# A minibinder against Cas2

The target is CRISPR-associated endoribonuclease Cas2 from Micrococcales.

Target sequence: MADPVWLLLMFDLPVVTKSQRREATQYRKMLLDFGFDQVQLSVYCKYVINASGLRSIVRPIKHQIPLEGQVRVLQLTDTQWASQYRFWGPASQDPEKRPEALELFDTWDLPGSA

Starting binder sequence: SSFLDGIDLSGLTFSELMQLLYEVQREQDKNYKFIEDHEDKETDAVKAKAKANKPLRKFFLRTMDAFIAYVKQQKNQ

The two are predicted to dock like this:
Amino acid sequence: MADPVWLLLMFDLPVVTKSQRREATQYRKMLLDFGFDQVQLSVYCKYVINASGLRSIVRPIKHQIPLEGQVRVLQLTDTQWASQYRFWGPASQDPEKRPEALELFDTWDLPGSA
Amino acid sequence: SSFLDGIDLSGLTFSELMQLLYEVQREQDKNYKFIEDHEDKETDAVKAKAKANKPLRKFFLRTMDAFIAYVKQQKNQ
């Protein structure tokens, strides 16, 4: 059996038009249906016990990227995964579940954003 | 181009890069929410929000690439 891996999927999808928003929602739902868990807004993960099956997981994900979407997939070892677990809590719209380190960024003001 | 272009992403840890991905997309989502709420009403305001998202998207993609580079440098150490 090949070594297990964590798949980390990161993306940026266009959501300006209603059609683009619908496609982005469908893409996120597809990831959940494939057994990914949302780590944060545009970051999803999946533990794969046997890395020889990665093609069957990655191929549909690649095939369904919305027009002008950008998606990156990384394979992480268990050691790499464990070193960053604090920011990989369950996906939530509830700010109360955010790690304390992210609260320091709540007051982050970008000069160009004003 | 913008304030974001001057931010140095080298030397950031895995956790710091993940925080940046989150914060940048959170700002993008605010702009997209405004666009969605006003999408057939305020043409100039909607255009301004869409314009504001261009540097944020560029920065988000830079941050994704920096994250990939970080992971590659951490191979079997």
């Amino acid at each position: 059996m090949a070594d297990p891996v964590w798949l980390l999927l990161m993306f940026d999808l266009p959501v300006v038009t209603k059609s683009q928003r619908r496609e982005a929602t469908q893409y996120r739902k597809m990831l959940l249906d494939f057994g990914f868990d949302q780590v944060q807004l545009s970051v999803y993960c999946k533990y794969v016990i046997n890395a020889s099956g990665l093609r069957s997981i990655v191929r549909p994900i690649k095939h369904q990227i919305p027009l002008e979407g950008q998606v990156r997939v990384l394979q992480l070892t268990d050691t790499q995964w464990a070193s960053q677990y604090r920011f990989w809590g369950p996906a939530s719209q509830d700010p109360e579940k955010r790690p304390e380190a992210l609260e320091l960024f709540d007051t982050w003001d970008l000069p160009g954003s004003a | 181009s913008s304030f974001l272009d001057g931010i140095d992403l080298s030397g950031l840890t895995f956790s710091e890069l993940m925080q940046l991905l989150y914060e940048v997309q959170r700002e993008q989502d605010k702009n997209y929410k405004f666009i969605e709420d006003h999408e057939d009403k305020e043409t100039d305001a909607v255009k301004a929000k869409a314009k504001a998202n261009k540097p944020l998207r560029k920065f988000f993609l830079r941050t994704m690439d920096a994250f990939i580079a970080y992971v590659k440098q951490q191979k079997n150490q």

None of these binders has been made or assayed, so every structure and binding effect is a prediction.

## Helix 3 and the loop before it

What does F67M, in the binder's third helix, do to the starting design?

It gives a better predicted binder. Binder Phe67 lies against the target's Leu8, Met10 and Leu74, whereas methionine keeps only Met10. Binder Phe14 now reaches Leu8 and Leu74, and binder Phe3 leaves target Pro111. The slimmer, flexible side chain may let Phe14 settle into this hydrophobic patch. F67M is carried forward.

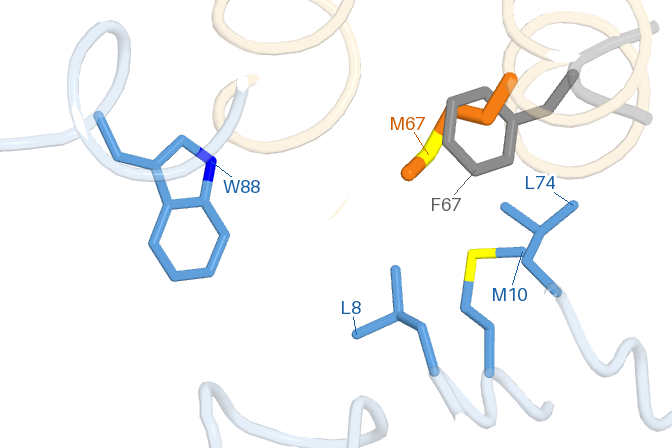
F67M with target Leu8, Met10, Leu74 and Trp88, showing the old side chain in gray, the new in orange and target residues in blue. Dashes in these pictures mark polar contacts in a single prediction; the description keeps to bonds found in a majority of the models.

How does E39W, in the loop between helices 2 and 3, compare with the best design so far?

It is far less likely to bind, by the model. Binder Glu39 forms salt bridges with the target's Lys18 and Arg21, and the tryptophan variant cannot be placed reliably. A bulky, neutral ring is probably a poor substitute for an acid beside two positive charges.

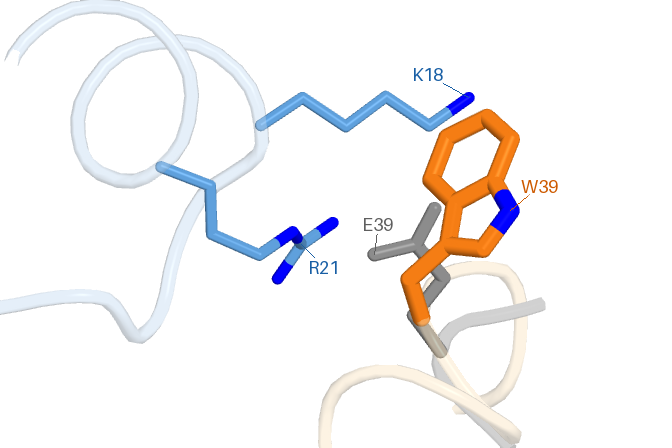
E39W laid onto the earlier design's pose, with target Lys18 and Arg21.

What follows when L61D puts an acid on helix 3?

The predicted effect is negative. Binder Leu61 rests against target Gln70, while aspartate hydrogen bonds to it and forms a salt bridge with target Arg72. The binder also shifts, and its Phe14 trades target Leu8, Leu74 and Gln84 for Leu76 and Gln80. The new polar contacts apparently do not repay the disturbed packing.

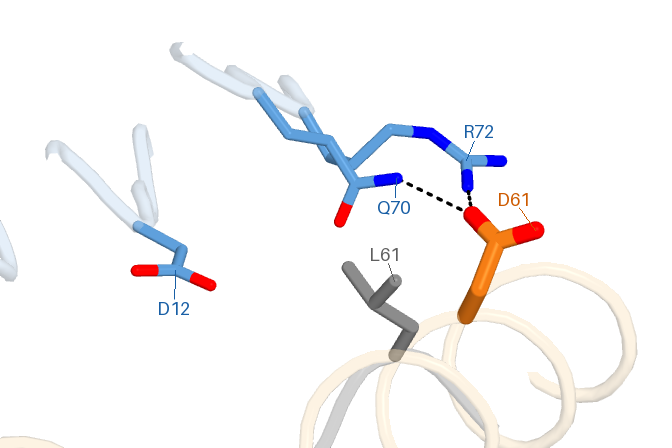
L61D with target Asp12, Gln70 and Arg72.

## Helix 2 and the adjoining loop

What do L20T and L21K do together in helix 2?

The variant is predicted to bind far worse. Binder Leu20 sits against the target's Ala101 and Leu102, and binder Leu21 grazes its Met10, Gln40 and Val43. With both replaced, no dependable binding arrangement emerges. Lost hydrophobic packing or a partly buried charge could be responsible, but the pair does not separate them.

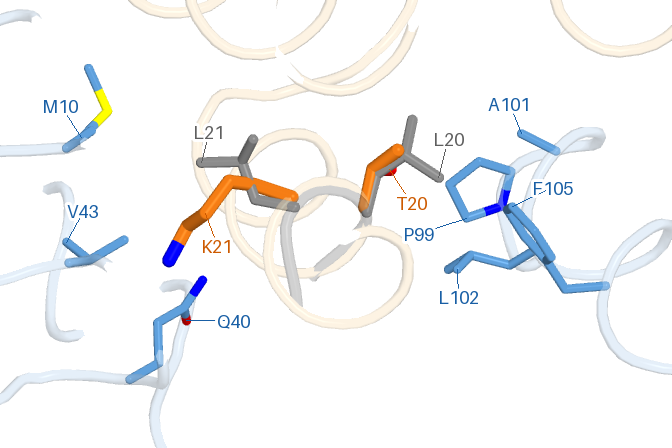
L20T and L21K laid onto the earlier design's pose, with target residues including Met10, Gln40, Val43, Ala101 and Leu102.

How does the single swap L21I fare?

It makes a poorer predicted binder. Either side chain only brushes target Met10, Gln40 and Val43. Elsewhere, binder Phe14 and Val71 both lose target Leu74, although contacts form with the target's Arg98, Trp108 and Leu110. Isoleucine branches closer to the backbone and may alter how the helices sit together.

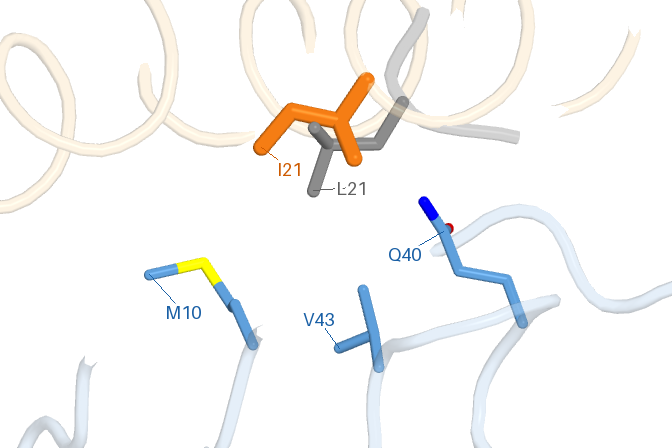
L21I with target Met10, Gln40 and Val43.

Back in the loop, what is the effect of E39Y?

The predicted effect is strongly negative. Tyrosine lacks the charge that pairs binder Glu39 with target Lys18 and Arg21, and the variant's position on the target is uncertain. Two aromatic swaps now agree, suggesting that this site needs the charge, dislikes the bulk, or both.

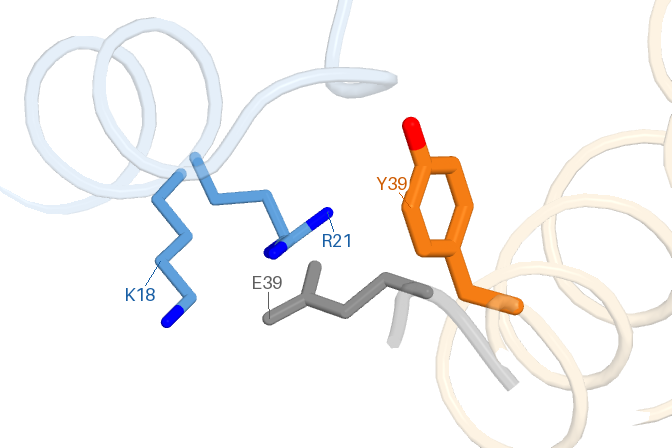
E39Y laid onto the earlier design's pose, with target Lys18 and Arg21.

What happens when D29V removes an acid from helix 2?

The variant is less likely to bind, by the model. Binder Asp29 and its replacement both merely skim target Leu41, so the contacts do not explain the result. Valine's modest tendency to form helices is one possible cause.

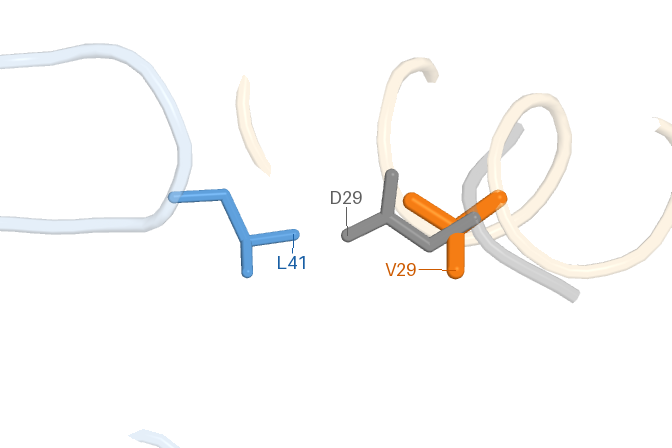
D29V with target Leu41.

What about Q28F, one position earlier?

It yields a much poorer predicted binder. Binder Gln28 makes slight contact with target Asp12, and the phenylalanine variant has no trustworthy placement. A large nonpolar ring may be hard to accommodate beside a carboxylate that prefers water or hydrogen bond donors.

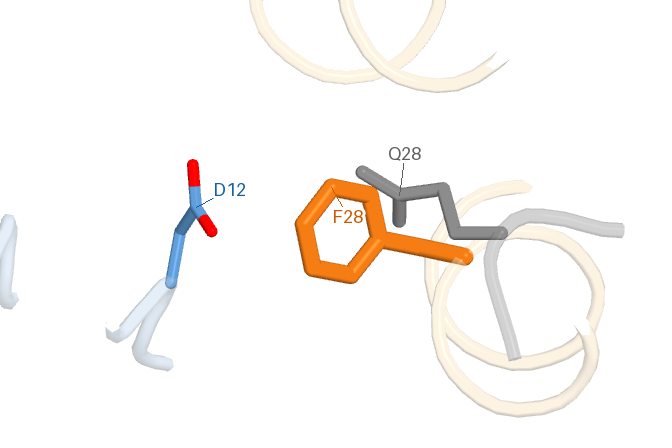
Q28F with target Asp12.

How does helix 2 respond to Q25T?

The design is predicted to bind much worse. Binder Gln25 leans on target Leu41 and hydrogen bonds to Ser42, while threonine only grazes target Gln40 and Val43. Despite some new packing elsewhere, binder Phe14 loses target Leu8 and Leu74, and the backbone of binder Met18 loses its hydrogen bond to Gln40. The short, branched side chain seems to change how the helix is seated.

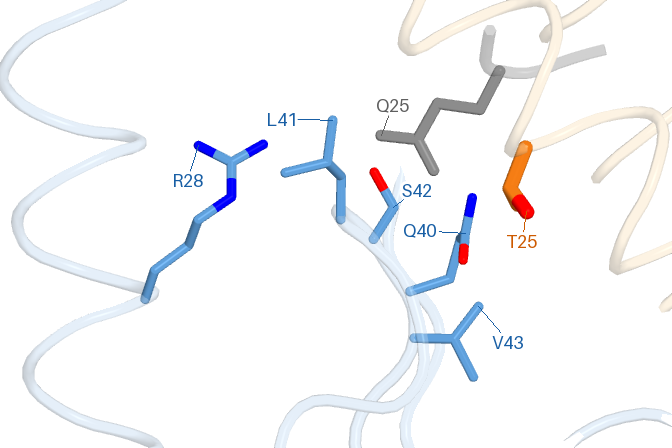
Q25T with target Arg28, Gln40, Leu41, Ser42 and Val43.

## Positions across the three helices

What comes of pairing Y32L in helix 2 with L56M in helix 3?

The predicted effect is negative. Binder Tyr32 covers target Val15 and Val16, whereas leucine meets Val15 and Arg21. Binder Leu56 has no consistent partner, but methionine reaches target Trp108. Binder Glu27 also gains Trp108, and binder Glu23 pairs with target Arg98. Added contacts thus need not improve a design, though neither swap can be blamed alone.

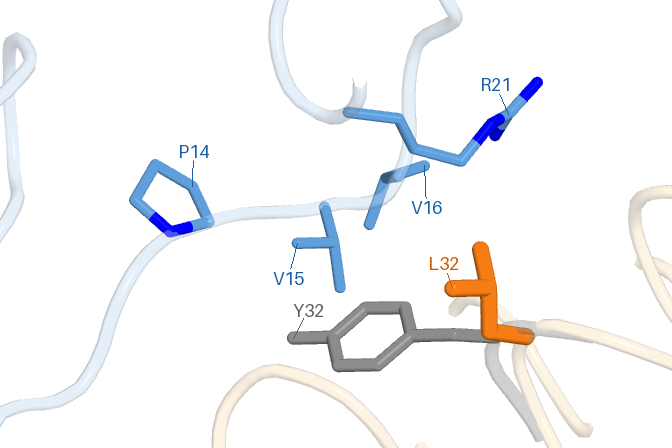
Y32L with target Pro14, Val15, Val16 and Arg21.

Does S2E, at the start of helix 1, make a difference?

The variant is about as likely to bind, by the model, and the swap is not kept. Neither serine nor glutamate holds a contact with the target, which probably explains the tolerance. Binder Glu27 gains target Trp108 without evident benefit.

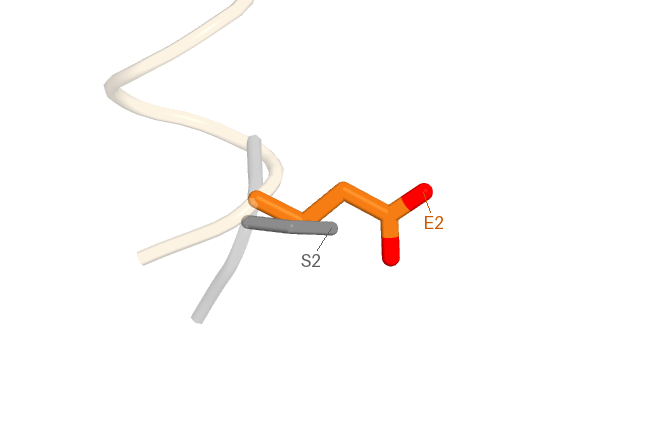
S2E, with no target residue close enough to be drawn.

What does trimming a helix 2 side chain with E16A do?

The predicted effect is roughly neutral, and binder Glu16 stays. Alanine rests on target Pro99 as glutamate does, suggesting that this contact needs neither the charge nor the full length of the side chain.

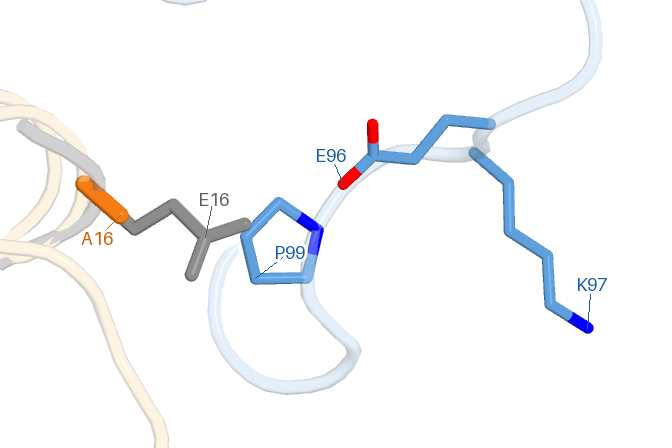
E16A with target Glu96, Lys97 and Pro99.

How do M18N in helix 2 and V71H in helix 3 fare together?

The variant is far less likely to bind, by the model. Besides its backbone bond, binder Met18 nestles against target Gln40, Val43 and Trp88, while binder Val71 meets target Leu74 and Leu76. After the swaps, the complex cannot be modelled with confidence. Both put polar groups against largely hydrophobic surfaces, so either or both could be at fault.

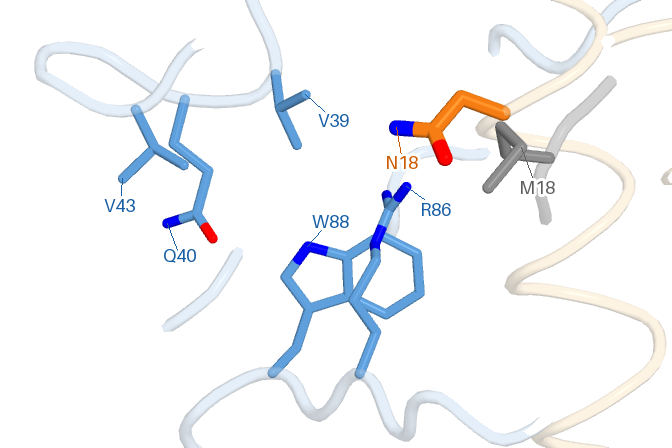
M18N with target Val39, Gln40, Val43, Arg86 and Trp88.

## The middle of helix 2

What is the effect of Y22L?

The result is a far poorer predicted binder. Binder Tyr22 lies along target Gln40 and Leu41. Leucine instead contacts Gln40 and Val43, and its backbone hydrogen bonds to Gln40, while binder Met18 loses both its bond and its packing there. This handover suggests that the helix slips along the target.

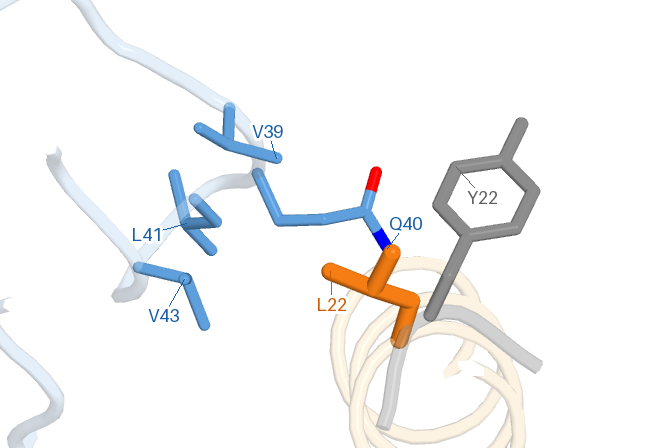
Y22L with target Val39, Gln40, Leu41 and Val43.

And if Y22S is combined with Y32T?

The variant is predicted to bind about equally well and is not carried forward. Binder Ser22 hardly reaches target Gln40, and binder Thr32 keeps target Val15 while exchanging Val16 for Arg21. Binder Ser15 gains a hydrogen bond to target Gln84, and binder Arg57 meets target Pro14. Neither tyrosine ring appears indispensable, although one swap could be offsetting the other.

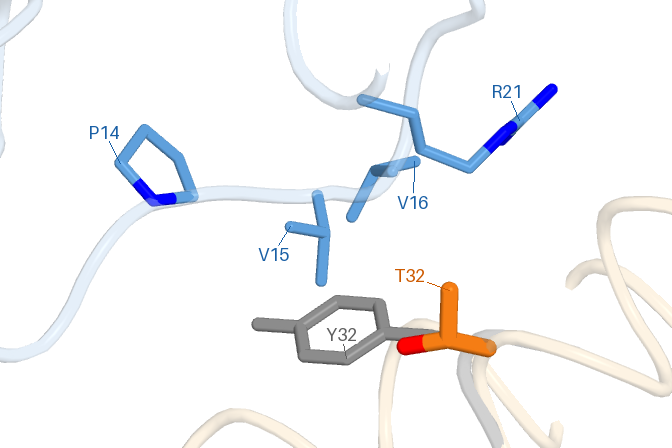
Y32T with target Pro14, Val15, Val16 and Arg21.

What happens when Y22I comes with F3K in helix 1?

The predicted effect is strongly negative. Binder position 3 keeps target Leu104 but loses Trp108, and position 22 keeps target Gln40 but loses Leu41. Binder Met18 again gives up its hold on Gln40. F3K may contribute, but that loss appears with leucine and isoleucine at 22 and not with serine, hinting that branched hydrophobic residues there unseat the helix.

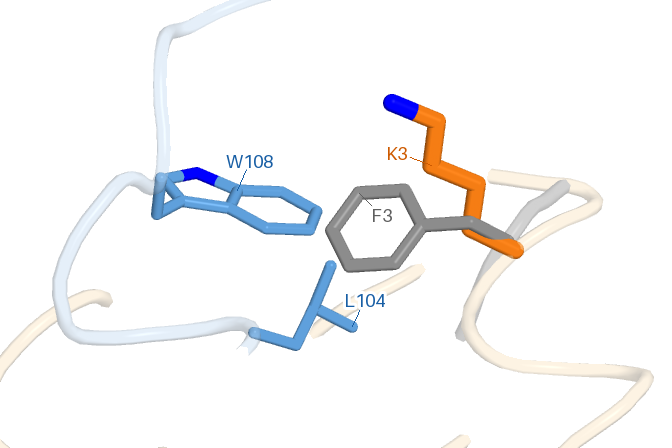
F3K with target Leu104 and Trp108.

How does R26K, a turn further along helix 2, compare?

It is more likely to bind, by the model. Arginine and lysine are both positive, and both make only glancing contact with target Leu41, so the contacts offer no explanation. R26K joins F67M in the best design so far.

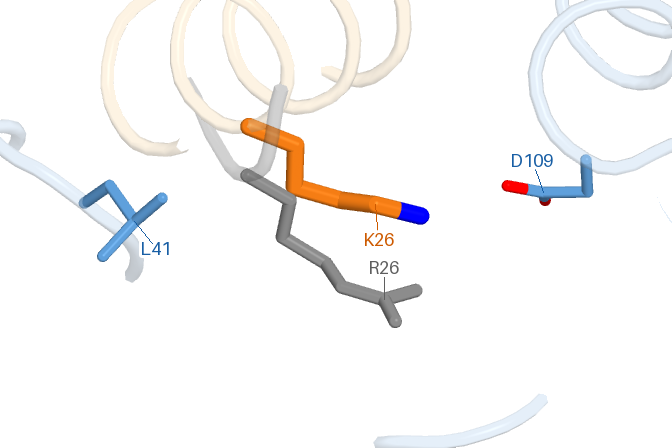
R26K with target Leu41 and Asp109.

## Along helix 3

What do F60K and K75E do together in helix 3?

The variant is predicted to bind better, and both swaps are kept. Binder Phe60 simply rests against target Asp12, whereas lysine adds a salt bridge to it and a hydrogen bond to the backbone of target Phe11. Binder position 75 only skims target Gln75 and Gln80 either way.

Elsewhere, binder Lys49 gains a hydrogen bond to the backbone of target Gly112. Binder Phe14 and Ser15 lose target Gln84 and Phe87, respectively, and binder Gln25 loses its bond to target Ser42. Charge pairing at Asp12 is a plausible source of the gain, but neither swap is tried alone.

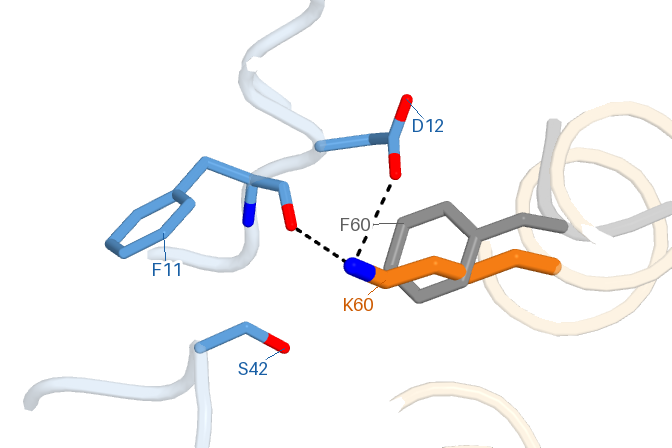
F60K with target Phe11, Asp12 and Ser42.

## The whole interface

The best design overall carries R26K, F60K, F67M and K75E. It is a far better predicted binder than the start, and its interface is modelled with confidence.

Final binder sequence: SSFLDGIDLSGLTFSELMQLLYEVQKEQDKNYKFIEDHEDKETDAVKAKAKANKPLRKFKLRTMDAMIAYVKQQENQ

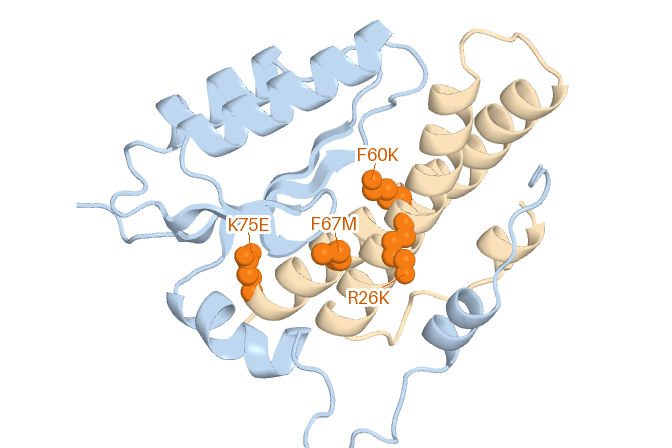
The final complex, with the target in pale blue, the binder in pale orange and side chains that differ from the start as orange spheres.

The predictions favor a hydrophobic center, with binder Phe14, Met18, Met64, Met67, Ile68 and Val71 covering the target surface formed by Leu8, Met10, Leu74, Leu76 and Trp88. Methionine suits position 67 better than phenylalanine does. Binder Leu20 and Val24 extend the nonpolar packing to the target helix bearing Leu102 and Phe105.

Around that center, they favor complementary charges: binder Glu36 and Glu39 near target Arg21 and Lys18, binder Asp65 at target Arg72, and binder Arg57 and Lys60 at target Asp12. On helix 2 they prefer Leu21, Gln25, Lys26, Gln28 and Asp29 to the alternatives tried, while binder positions 2 and 16 each tolerate a swap.

The predictions argue against aromatic rings at binder positions 28 and 39, an acid at 61, and paired polar swaps at 20 and 21 or at 18 and 71. They also disfavor leucine, and possibly isoleucine, at 22 and threonine at 25. Each of those three variants loses the hydrogen bond from the backbone of binder Met18 to target Gln40, and each is predicted to bind far worse.